# An antibody Fv against a PqqD family protein

An isoleucine on a loop between two strands sits amid the binding site on this target, a PqqD family protein from an Acidobacteriota bacterium. The binder is an antibody Fv.

Target sequence: MLADFTTKEMHSMTNQPSDFSFTVNPEAAVSIHDDGIVILHIDNGSFYTSNCTGARIWRGVERHLPLEAIVEEISCAYKIALTTAREDIVSFLAELERHKLVRREAAL

Starting Fv: VH: QVQLVESGPEMRKPGESLKISCKTSGYSSTILLIAWVRQLPGKGLQWMGIIVLDGSLKRYHPSVQGHVTMSTDSSLTTAYLQWSSLKASDTGIYYCARVRMSGGRLTNLDSWGQGTLVTVSS VL: DIQLTQSPDSLAVSLGERATINCKSSQSLLDSNNQKDILAWYQHKSGQPPKLLFFWASTRGSGVSDRFSGSGSGTDFTLTIDNLQAEDVALYYCQHAYNTPWNFGQGTKLEIK

Folding the sequences together gives this model.
């Protein structure tokens, strides 16, 4: 299991190929530090904290990496199955979307 | 503990430029946001806006947007408030304050600078 | 934008009595995740910077006397000062941080009767 950066009750059937991508919301400000990441929505004043794994996922989104590339990086870095990494990453990004820190866009 | 020290009092004429400063110390590794709040003569406190100290994002109150500019220095320790053309109606006291984060939200202004008196008169 | 209206604009209260200041928001300030309202109170004395009294409507700021209390929810909030003392003479402001802009109320002037 990835580090416990978010585990809320987001039960999603995510077996489908990604029909969308995530992009950073331009209203989001970020601070990355030794033990994690803080992401702030400047207009609604909400912020979200996570660990180093969350920071790595965020950097992937900032770099416009496809979801699959982010999944592969995390799977490799933490020695976990691709399916497990995908589920955890999708859950994490859904939580960021709920805080309006990322948004879904249709895949090209 | 975060401390905020503002630049000293300023006197100017209408149409002149001015840049005042808010120097932070005791900074932690979390995001630091600075609010600017003013009090004009005979008026209450007015929130002017917020800036992330790393300069990445800022927001102005609509009533001051286009009239003032908030910025930060390259060392990411000082916030600035700047006018390109002062008006007499800008006379007042200008405070900077640290924005507090609690429970996943920005919630309050818990540490304040001492205030900068700006006087604009012909 | 969210507007805050304080009442009264000014009040005079005798030493040792209770002062009550109200703040009404044009919309709810409730944060659903915390189940708390994003409303702060400040004391502003002449010649000093403002001082935080309360945040989350009722959570006491550092160094704030037990004589002060904050209450209310949704759109209606109250600052209460019991056993009023001379050093309580000040302007009092509510402010929200629900979303930008973070408007203050217009302020309430408190004097000793």
């Amino acid at each position: 299991m990835l580090a416990d950066f978010t585990t809320k009750e987001m039960h999603s059937m995510t077996n489908q190929p990604s029909d969308f991508s995530f992009t950073v919301n331009p209203e989001a400000a970020v601070s990355i530090h030794d033990d994690g990441i803080v992401i702030l929505h400047i207009d609604n004043g909400s912020f979200y904290t996570s660990n180093c794994t969350g920071a790595r996922i965020w950097r992937g989104v900032e770099r416009h990496l496809p979801l699959e590339a982010i999944v592969e990086e995390i799977s490799c870095a933490y020695k976990i199955a691709l399916t497990t990494a995908r589920e955890d990453i999708v859950s994490f990004l859904a939580e960021l979307e709920r805080h309006k820190l990322v948004r879904r866009e249709a895949a090209l | 503990q975060v401390q905020l020290v503002e630049s000293g009092p300023e006197m100017r004429k209408p149409g002149e430029s001015l840049k005042i400063s808010c120097k932070t110390s005791g900074y932690s590794s979390t995001i630091l946001l600075i609010a600017w709040v003013r009090q004009l003569p005979g008026k209450g406190l007015q929130w002017m806006g917020i800036i992330v100290l790393d300069g990445s994002l800022k927001r102005y109150h609509p009533s001051v947007q286009g009239h003032v500019t908030m910025s930060t220095d390259s060392s990411l320790t000082t916030a600035y408030l700047q006018w390109s053309s002062l008006k007499a109606s800008d006379t007042g006291i200008y405070y900077c304050a640290r924005v507090r984060m609690s429970g996943g939200r920005l919630t309050n202004l818990d540490s304040w600078g001492q205030g900068t008196l700006v006087t604009v008169s012909s | 934008d969210i507007q805050l209206t304080q009442s009264p604009d000014s009040l005079a209260v005798s030493l040792g009595e209770r002062a009550t200041i109200n703040c009404k928001s044009s919309q709810s300030l409730l944060d659903s995740n915390n189940q708390k309202d994003i409303l702060a109170w400040y004391q502003h004395k002449s010649g000093q910077p403002p001082k935080l009294l309360f945040f989350w409507a009722s959570t006491r700021g550092s160094g704030v006397s037990d004589r002060f209390s904050g209450s209310g929810s949704g759109t209606d909030f109250t600052l209460t000062i019991d056993n009023l003392q001379a050093e309580d003479v000040a302007l009092y402001y509510c402010q929200h941080a629900y979303n930008t802009p973070w408007n203050f109320g217009q302020g309430t002037k408190l004097e000793i009767k």

Numbering runs sequentially along each chain. All structures and effects come from computer prediction, and none has been confirmed by experiment. Each design is built on and compared with the parent sequence, the best so far, which changes only when a design beats it.

## CDR-H1 beside the target's His33

Does heavy-chain Thr30Arg with light-chain Ser32Glu improve predicted binding? Yes, and this becomes the parent sequence. Heavy-chain Thr30 only grazes the target's Ser31, whereas the longer arginine lies against its His33 and Val38. Light-chain position 32 makes no lasting contact either way. The added packing may help, but neither change is tested alone.

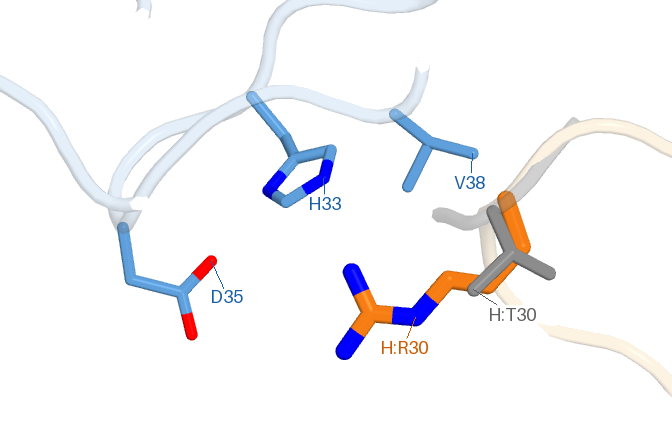
Heavy-chain Thr30Arg near target His33, Asp35 and Val38, with the old side chain gray, the new one orange and the target's residues blue. In every panel, a dashed line is a polar contact in that particular model; the text follows the consensus of the predictions, so the two can differ.

Should heavy-chain Arg30Thr with Ser102Glu be kept or cut? Kept: predicted binding improves, giving a new parent sequence. The restored threonine takes over the packing on target His33 and Val38, and adds a backbone hydrogen bond to target Ser31. That packing evidently does not require arginine. In CDR-H3, Glu102 only brushes the target's Phe47, as serine does, so its contacts reveal little about its role.

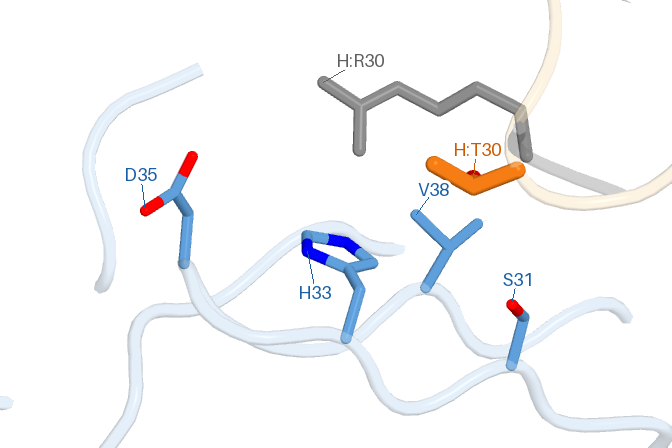
Heavy-chain Arg30Thr beside target Ser31, His33, Asp35 and Val38.

## CDR-H2 and the target's Glu27 to Ala29

Does heavy-chain Leu57Gly with Gly104Ile retain less predicted affinity than the parent sequence? Yes, it retains less. Leu57 rests on the target's Glu27, Ala28, Ala29 and Ile42, while glycine hardly reaches Ile42. Heavy-chain Ile31 also loses contact with target Leu40. In CDR-H3, Ile104 keeps the backbone hydrogen bond to target Phe47 and gains contact with target His99, so the missing leucine is the likelier cause.

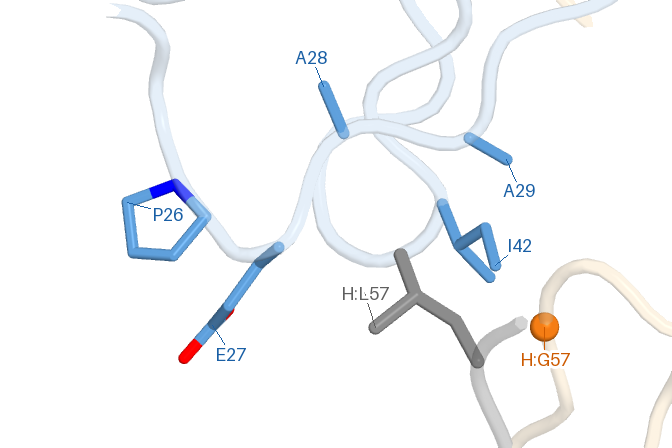
Heavy-chain Leu57Gly with target Glu27, Ala28, Ala29 and Ile42.

Would heavy-chain Leu57Trp with light-chain Tyr98Asp make the Fv stick better? No, predicted binding is far worse, and no reliable pose emerges. Tryptophan may be too bulky for the leucine's place. The aspartate replaces a CDR-L3 tyrosine that skims target Asn44, and could put negative charge near target Asp43. Without a pose, both explanations are guesses.

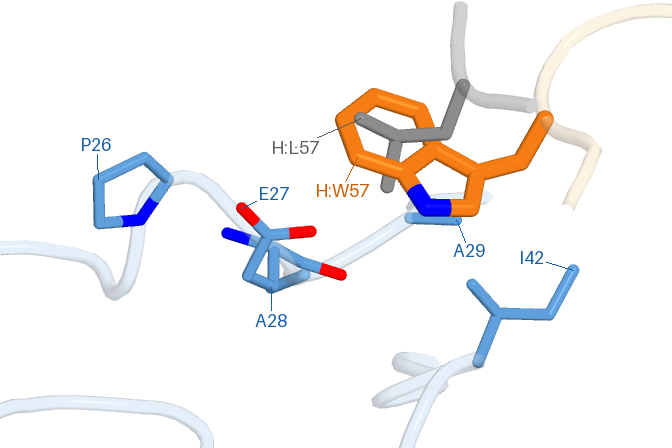
Heavy-chain Leu57Trp with target Pro26 through Ala29 and Ile42.

Does heavy-chain Leu57Ala with light-chain Tyr98Asn strengthen or weaken the complex? It weakens the modelled complex. Alanine makes only faint contact with target Ala29 and Ile42, and heavy-chain Ile31 again leaves target Leu40. Light-chain Asn98 merely grazes the target's Asp43, Asn44 and Gly45. A methyl group seems too small to replace leucine's nonpolar surface.

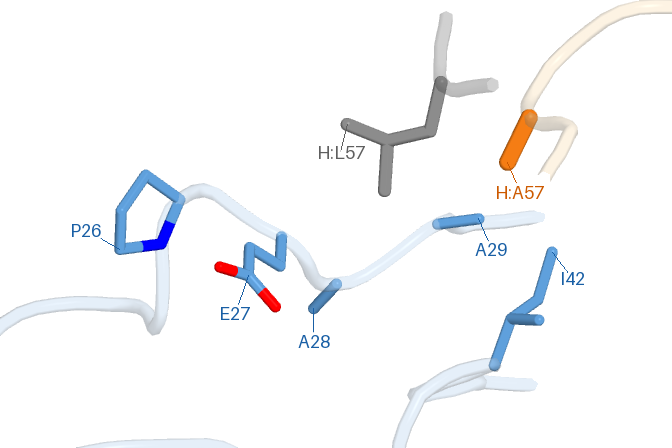
Heavy-chain Leu57Ala near target Glu27, Ala28, Ala29 and Ile42.

## The target's Asp43 to Phe47

Is heavy-chain Arg105Gln with Leu106Ile an improvement? No, it is a predicted regression, and the pose shifts. In the parent sequence, Arg105 hydrogen-bonds to the backbone of target Asn44 and lies along Gly45 and Ser46. Leu106 packs against target Leu40 and Gly45, pairing backbones with Gly45. These contacts give way to Gln105 brushing target Phe47 and Thr49, and Ile106 resting on Phe47. Glutamine's shorter reach or isoleucine's branching near the backbone could be responsible.

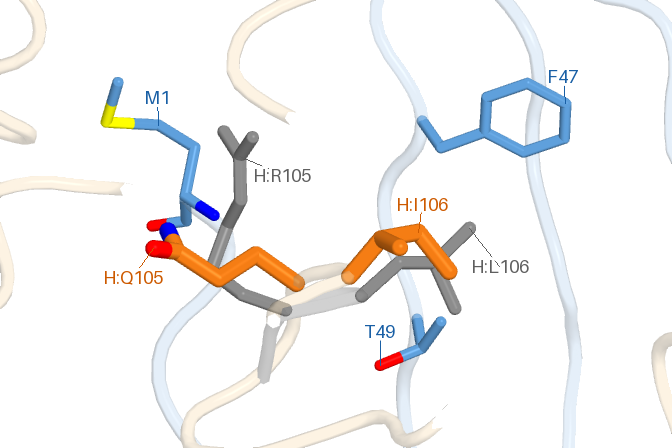
Heavy-chain Arg105Gln and Leu106Ile near target Phe47 and Thr49, with the old binder overlaid on the new pose.

What is the call on heavy-chain Leu33Met with light-chain Thr100His? Cut: predicted binding worsens greatly, with no dependable pose. Heavy-chain Leu33 normally sits against target Leu40. Light-chain Thr100 packs against target Asp43 and hydrogen-bonds to it, both backbone to backbone and through a further link. A histidine ring may not fit where the small threonine does, though the more flexible methionine could also contribute.

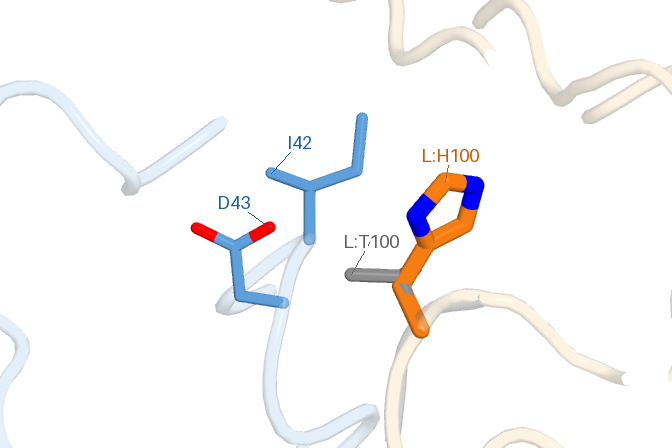
Light-chain Thr100His beside target Ile42 and Asp43, with the variant overlaid on the earlier pose.

## Around the target's Ile42

Is heavy-chain Leu57Tyr with Gly104Pro expected to hold less affinity than the parent sequence? Yes, far less, and the Fv cannot be placed with confidence. Tyrosine may crowd the space that leucine fills beside target Ile42. Proline restricts the backbone and has no amide hydrogen, which could disrupt Gly104's pairing with target Phe47.

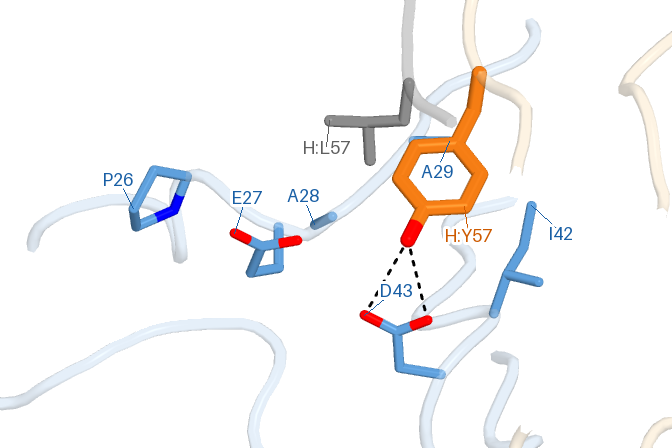
Heavy-chain Leu57Tyr with target Glu27 through Ala29, Ile42 and Asp43.

Does heavy-chain Leu57Asn with Leu106Tyr help the Fv stick? No, predicted binding is much worse, and the pose is unresolved. Asparagine is near leucine's size but polar, probably a poor match for the target's Ala28, Ala29 and Ile42. The leucine against target Leu40 is replaced too, so blame cannot be divided.

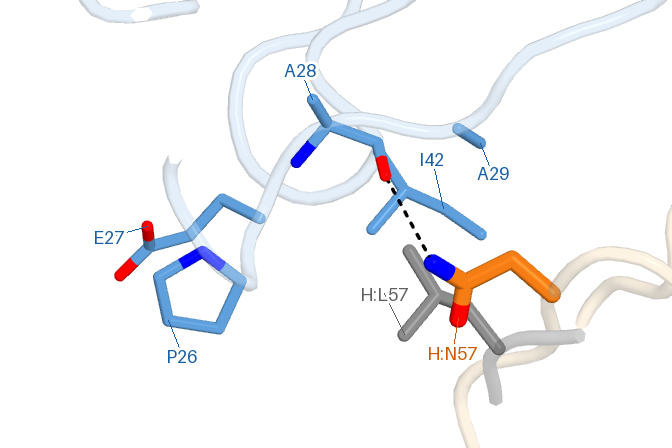
Heavy-chain Leu57Asn beside target Glu27, Ala28, Ala29 and Ile42.

Is the complex stronger or weaker with heavy-chain Ile50Tyr and Lys58Arg? It is predicted to be far weaker, with no trustworthy pose. Ile50 packs directly against target Ile42, which Lys58 scarcely meets. Since arginine preserves the lysine's charge, crowding by the tyrosine ring is the more plausible explanation.

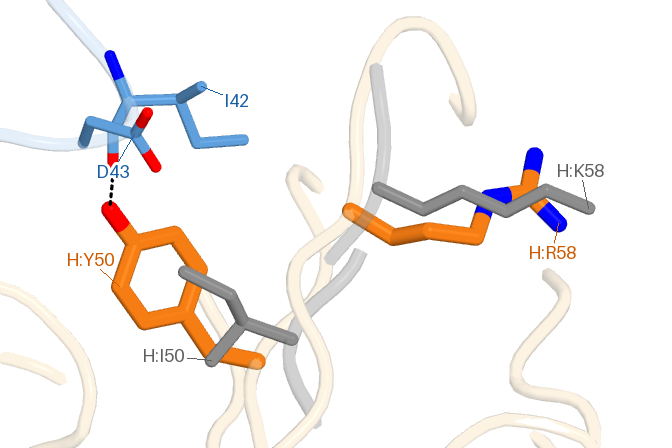
Heavy-chain Ile50Tyr and Lys58Arg near target Ile42 and Asp43.

## Along CDR-H3

Does heavy-chain Asn108Asp with light-chain Asn34Ser represent an improvement? Yes, a predicted improvement, and both changes enter the parent sequence. Neither position, in CDR-H3 and CDR-L1 respectively, touches the target consistently before or after. The contacts do not explain the gain, though an effect on loop shape is possible.

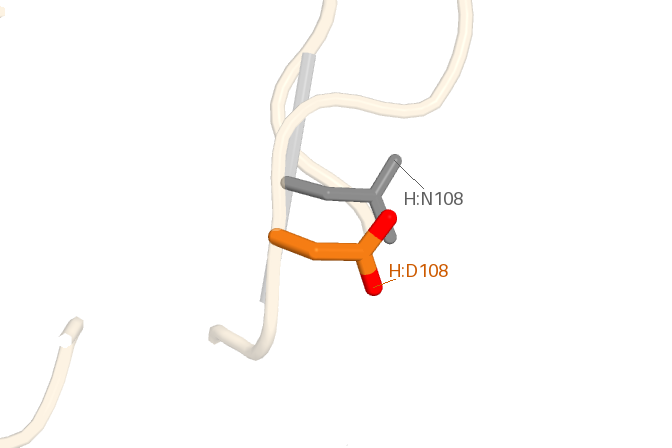
Heavy-chain Asn108Asp, with no target residue close enough to draw.

Should heavy-chain Met101Tyr with Leu106Tyr stay or go? It goes, as predicted binding is far worse. Tyr101 keeps methionine's contact with target Phe47 and adds Leu40. Tyr106 preserves leucine's contacts and also packs against target Ile42, hydrogen-bonding to its backbone. Light-chain Thr100 gains packing on target Asp43, while heavy-chain Arg105 loses it on Gly45. Two rings may strain the fit around target Leu40, but the contacts alone do not explain so large a drop.

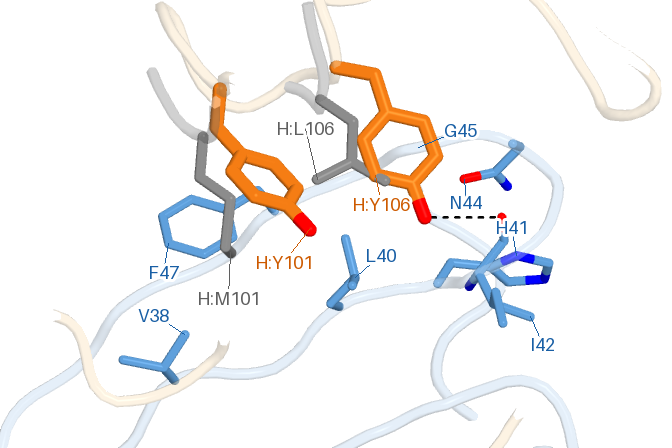
Heavy-chain Met101Tyr and Leu106Tyr among target Leu40, Ile42, Gly45 and Phe47.

Does heavy-chain Ser29Ala with Leu106Gly retain less computed affinity? Yes, much less, and the Fv sits differently. Gly106 loses the leucine's packing and backbone bond at target Leu40 and Gly45, and only skims Phe47. Heavy-chain position 29 trades a slight touch on target His33 for one on Asp35, so the lost leucine probably matters more.

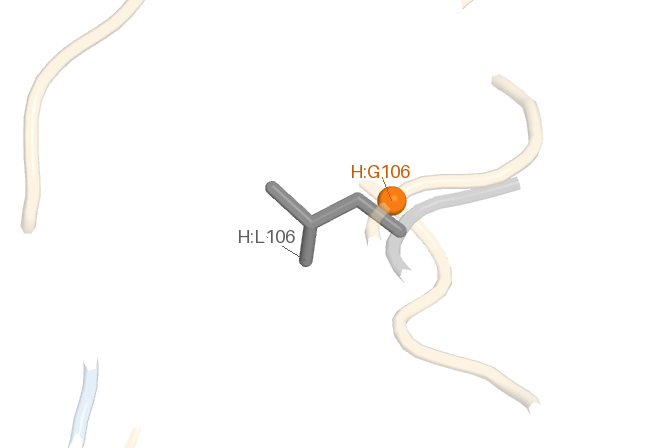
Heavy-chain Leu106Gly, with the old binder overlaid on the new pose and no target residue close enough to draw.

Would heavy-chain Ser29Thr with Leu106Arg give a tighter hold? No, predicted binding is far poorer, in an altered pose. Thr29 grazes target Asp35 instead of His33, and Arg106 finds no stable contact. A charged side chain seems ill suited to the nonpolar spot beside target Leu40.

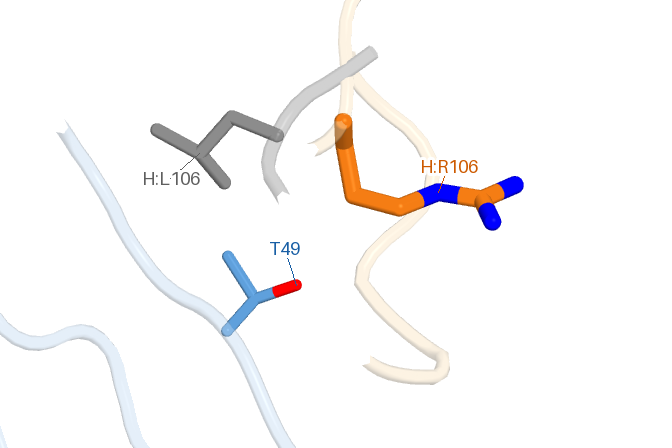
Heavy-chain Leu106Arg near target Thr49, with the old binder overlaid on the new pose.

Does heavy-chain Gly104Ala with Leu106Pro strengthen the complex or weaken it? It weakens the predicted complex and changes the pose. Position 104 pairs backbones with target Thr49 instead of Phe47, and Pro106 rests on Phe47 instead of Leu40 and Gly45. The loop appears to slide along the strand, perhaps because proline cannot maintain leucine's backbone pairing.

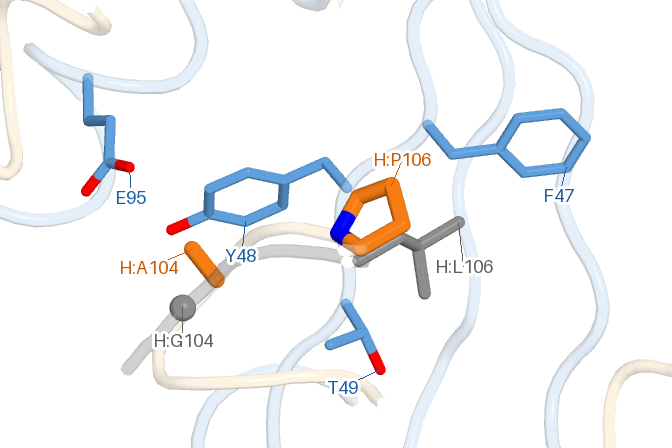
Heavy-chain Gly104Ala and Leu106Pro near target Phe47, Tyr48 and Thr49, with the old binder overlaid on the new pose.

## The whole interface

The best design differs from the start by heavy-chain Ser102Glu and Asn108Asp and light-chain Ser32Glu and Asn34Ser. Its predicted binding is far better, and its interface is modelled with moderate confidence.

Best Fv: VH: QVQLVESGPEMRKPGESLKISCKTSGYSSTILLIAWVRQLPGKGLQWMGIIVLDGSLKRYHPSVQGHVTMSTDSSLTTAYLQWSSLKASDTGIYYCARVRMEGGRLTDLDSWGQGTLVTVSS VL: DIQLTQSPDSLAVSLGERATINCKSSQSLLDENSQKDILAWYQHKSGQPPKLLFFWASTRGSGVSDRFSGSGSGTDFTLTIDNLQAEDVALYYCQHAYNTPWNFGQGTKLEIK

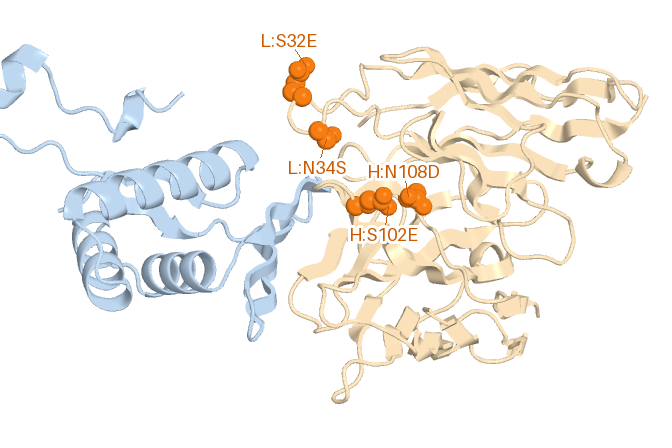
The whole complex, with the target pale blue, the binder pale orange and side chains that differ from the start as orange spheres.

The predictions favor medium-sized nonpolar side chains at the core. Heavy-chain Ile31, Leu33 and Leu106 cover target Leu40, Ile50 and Leu57 cover target Ile42, and Met101 meets target Phe47. They also favor a CDR-H3 in register, with Gly104 and Leu106 pairing backbones with target Phe47 and Gly45, and Arg105 reaching the backbone of target Asn44.

Polar partners complete the modelled site. Target Asp43 takes a salt bridge from heavy-chain Arg59 and hydrogen bonds from light-chain Thr100, while light-chain Asn33 hydrogen-bonds to target Arg98.

Because changes come in pairs, individual effects remain inferences. Still, the predictions argue against shrinking heavy-chain Leu57 or Leu106, making either polar, adding aromatic rings to the core, or placing proline where backbones pair. They favor preserving this core and varying the positions around it.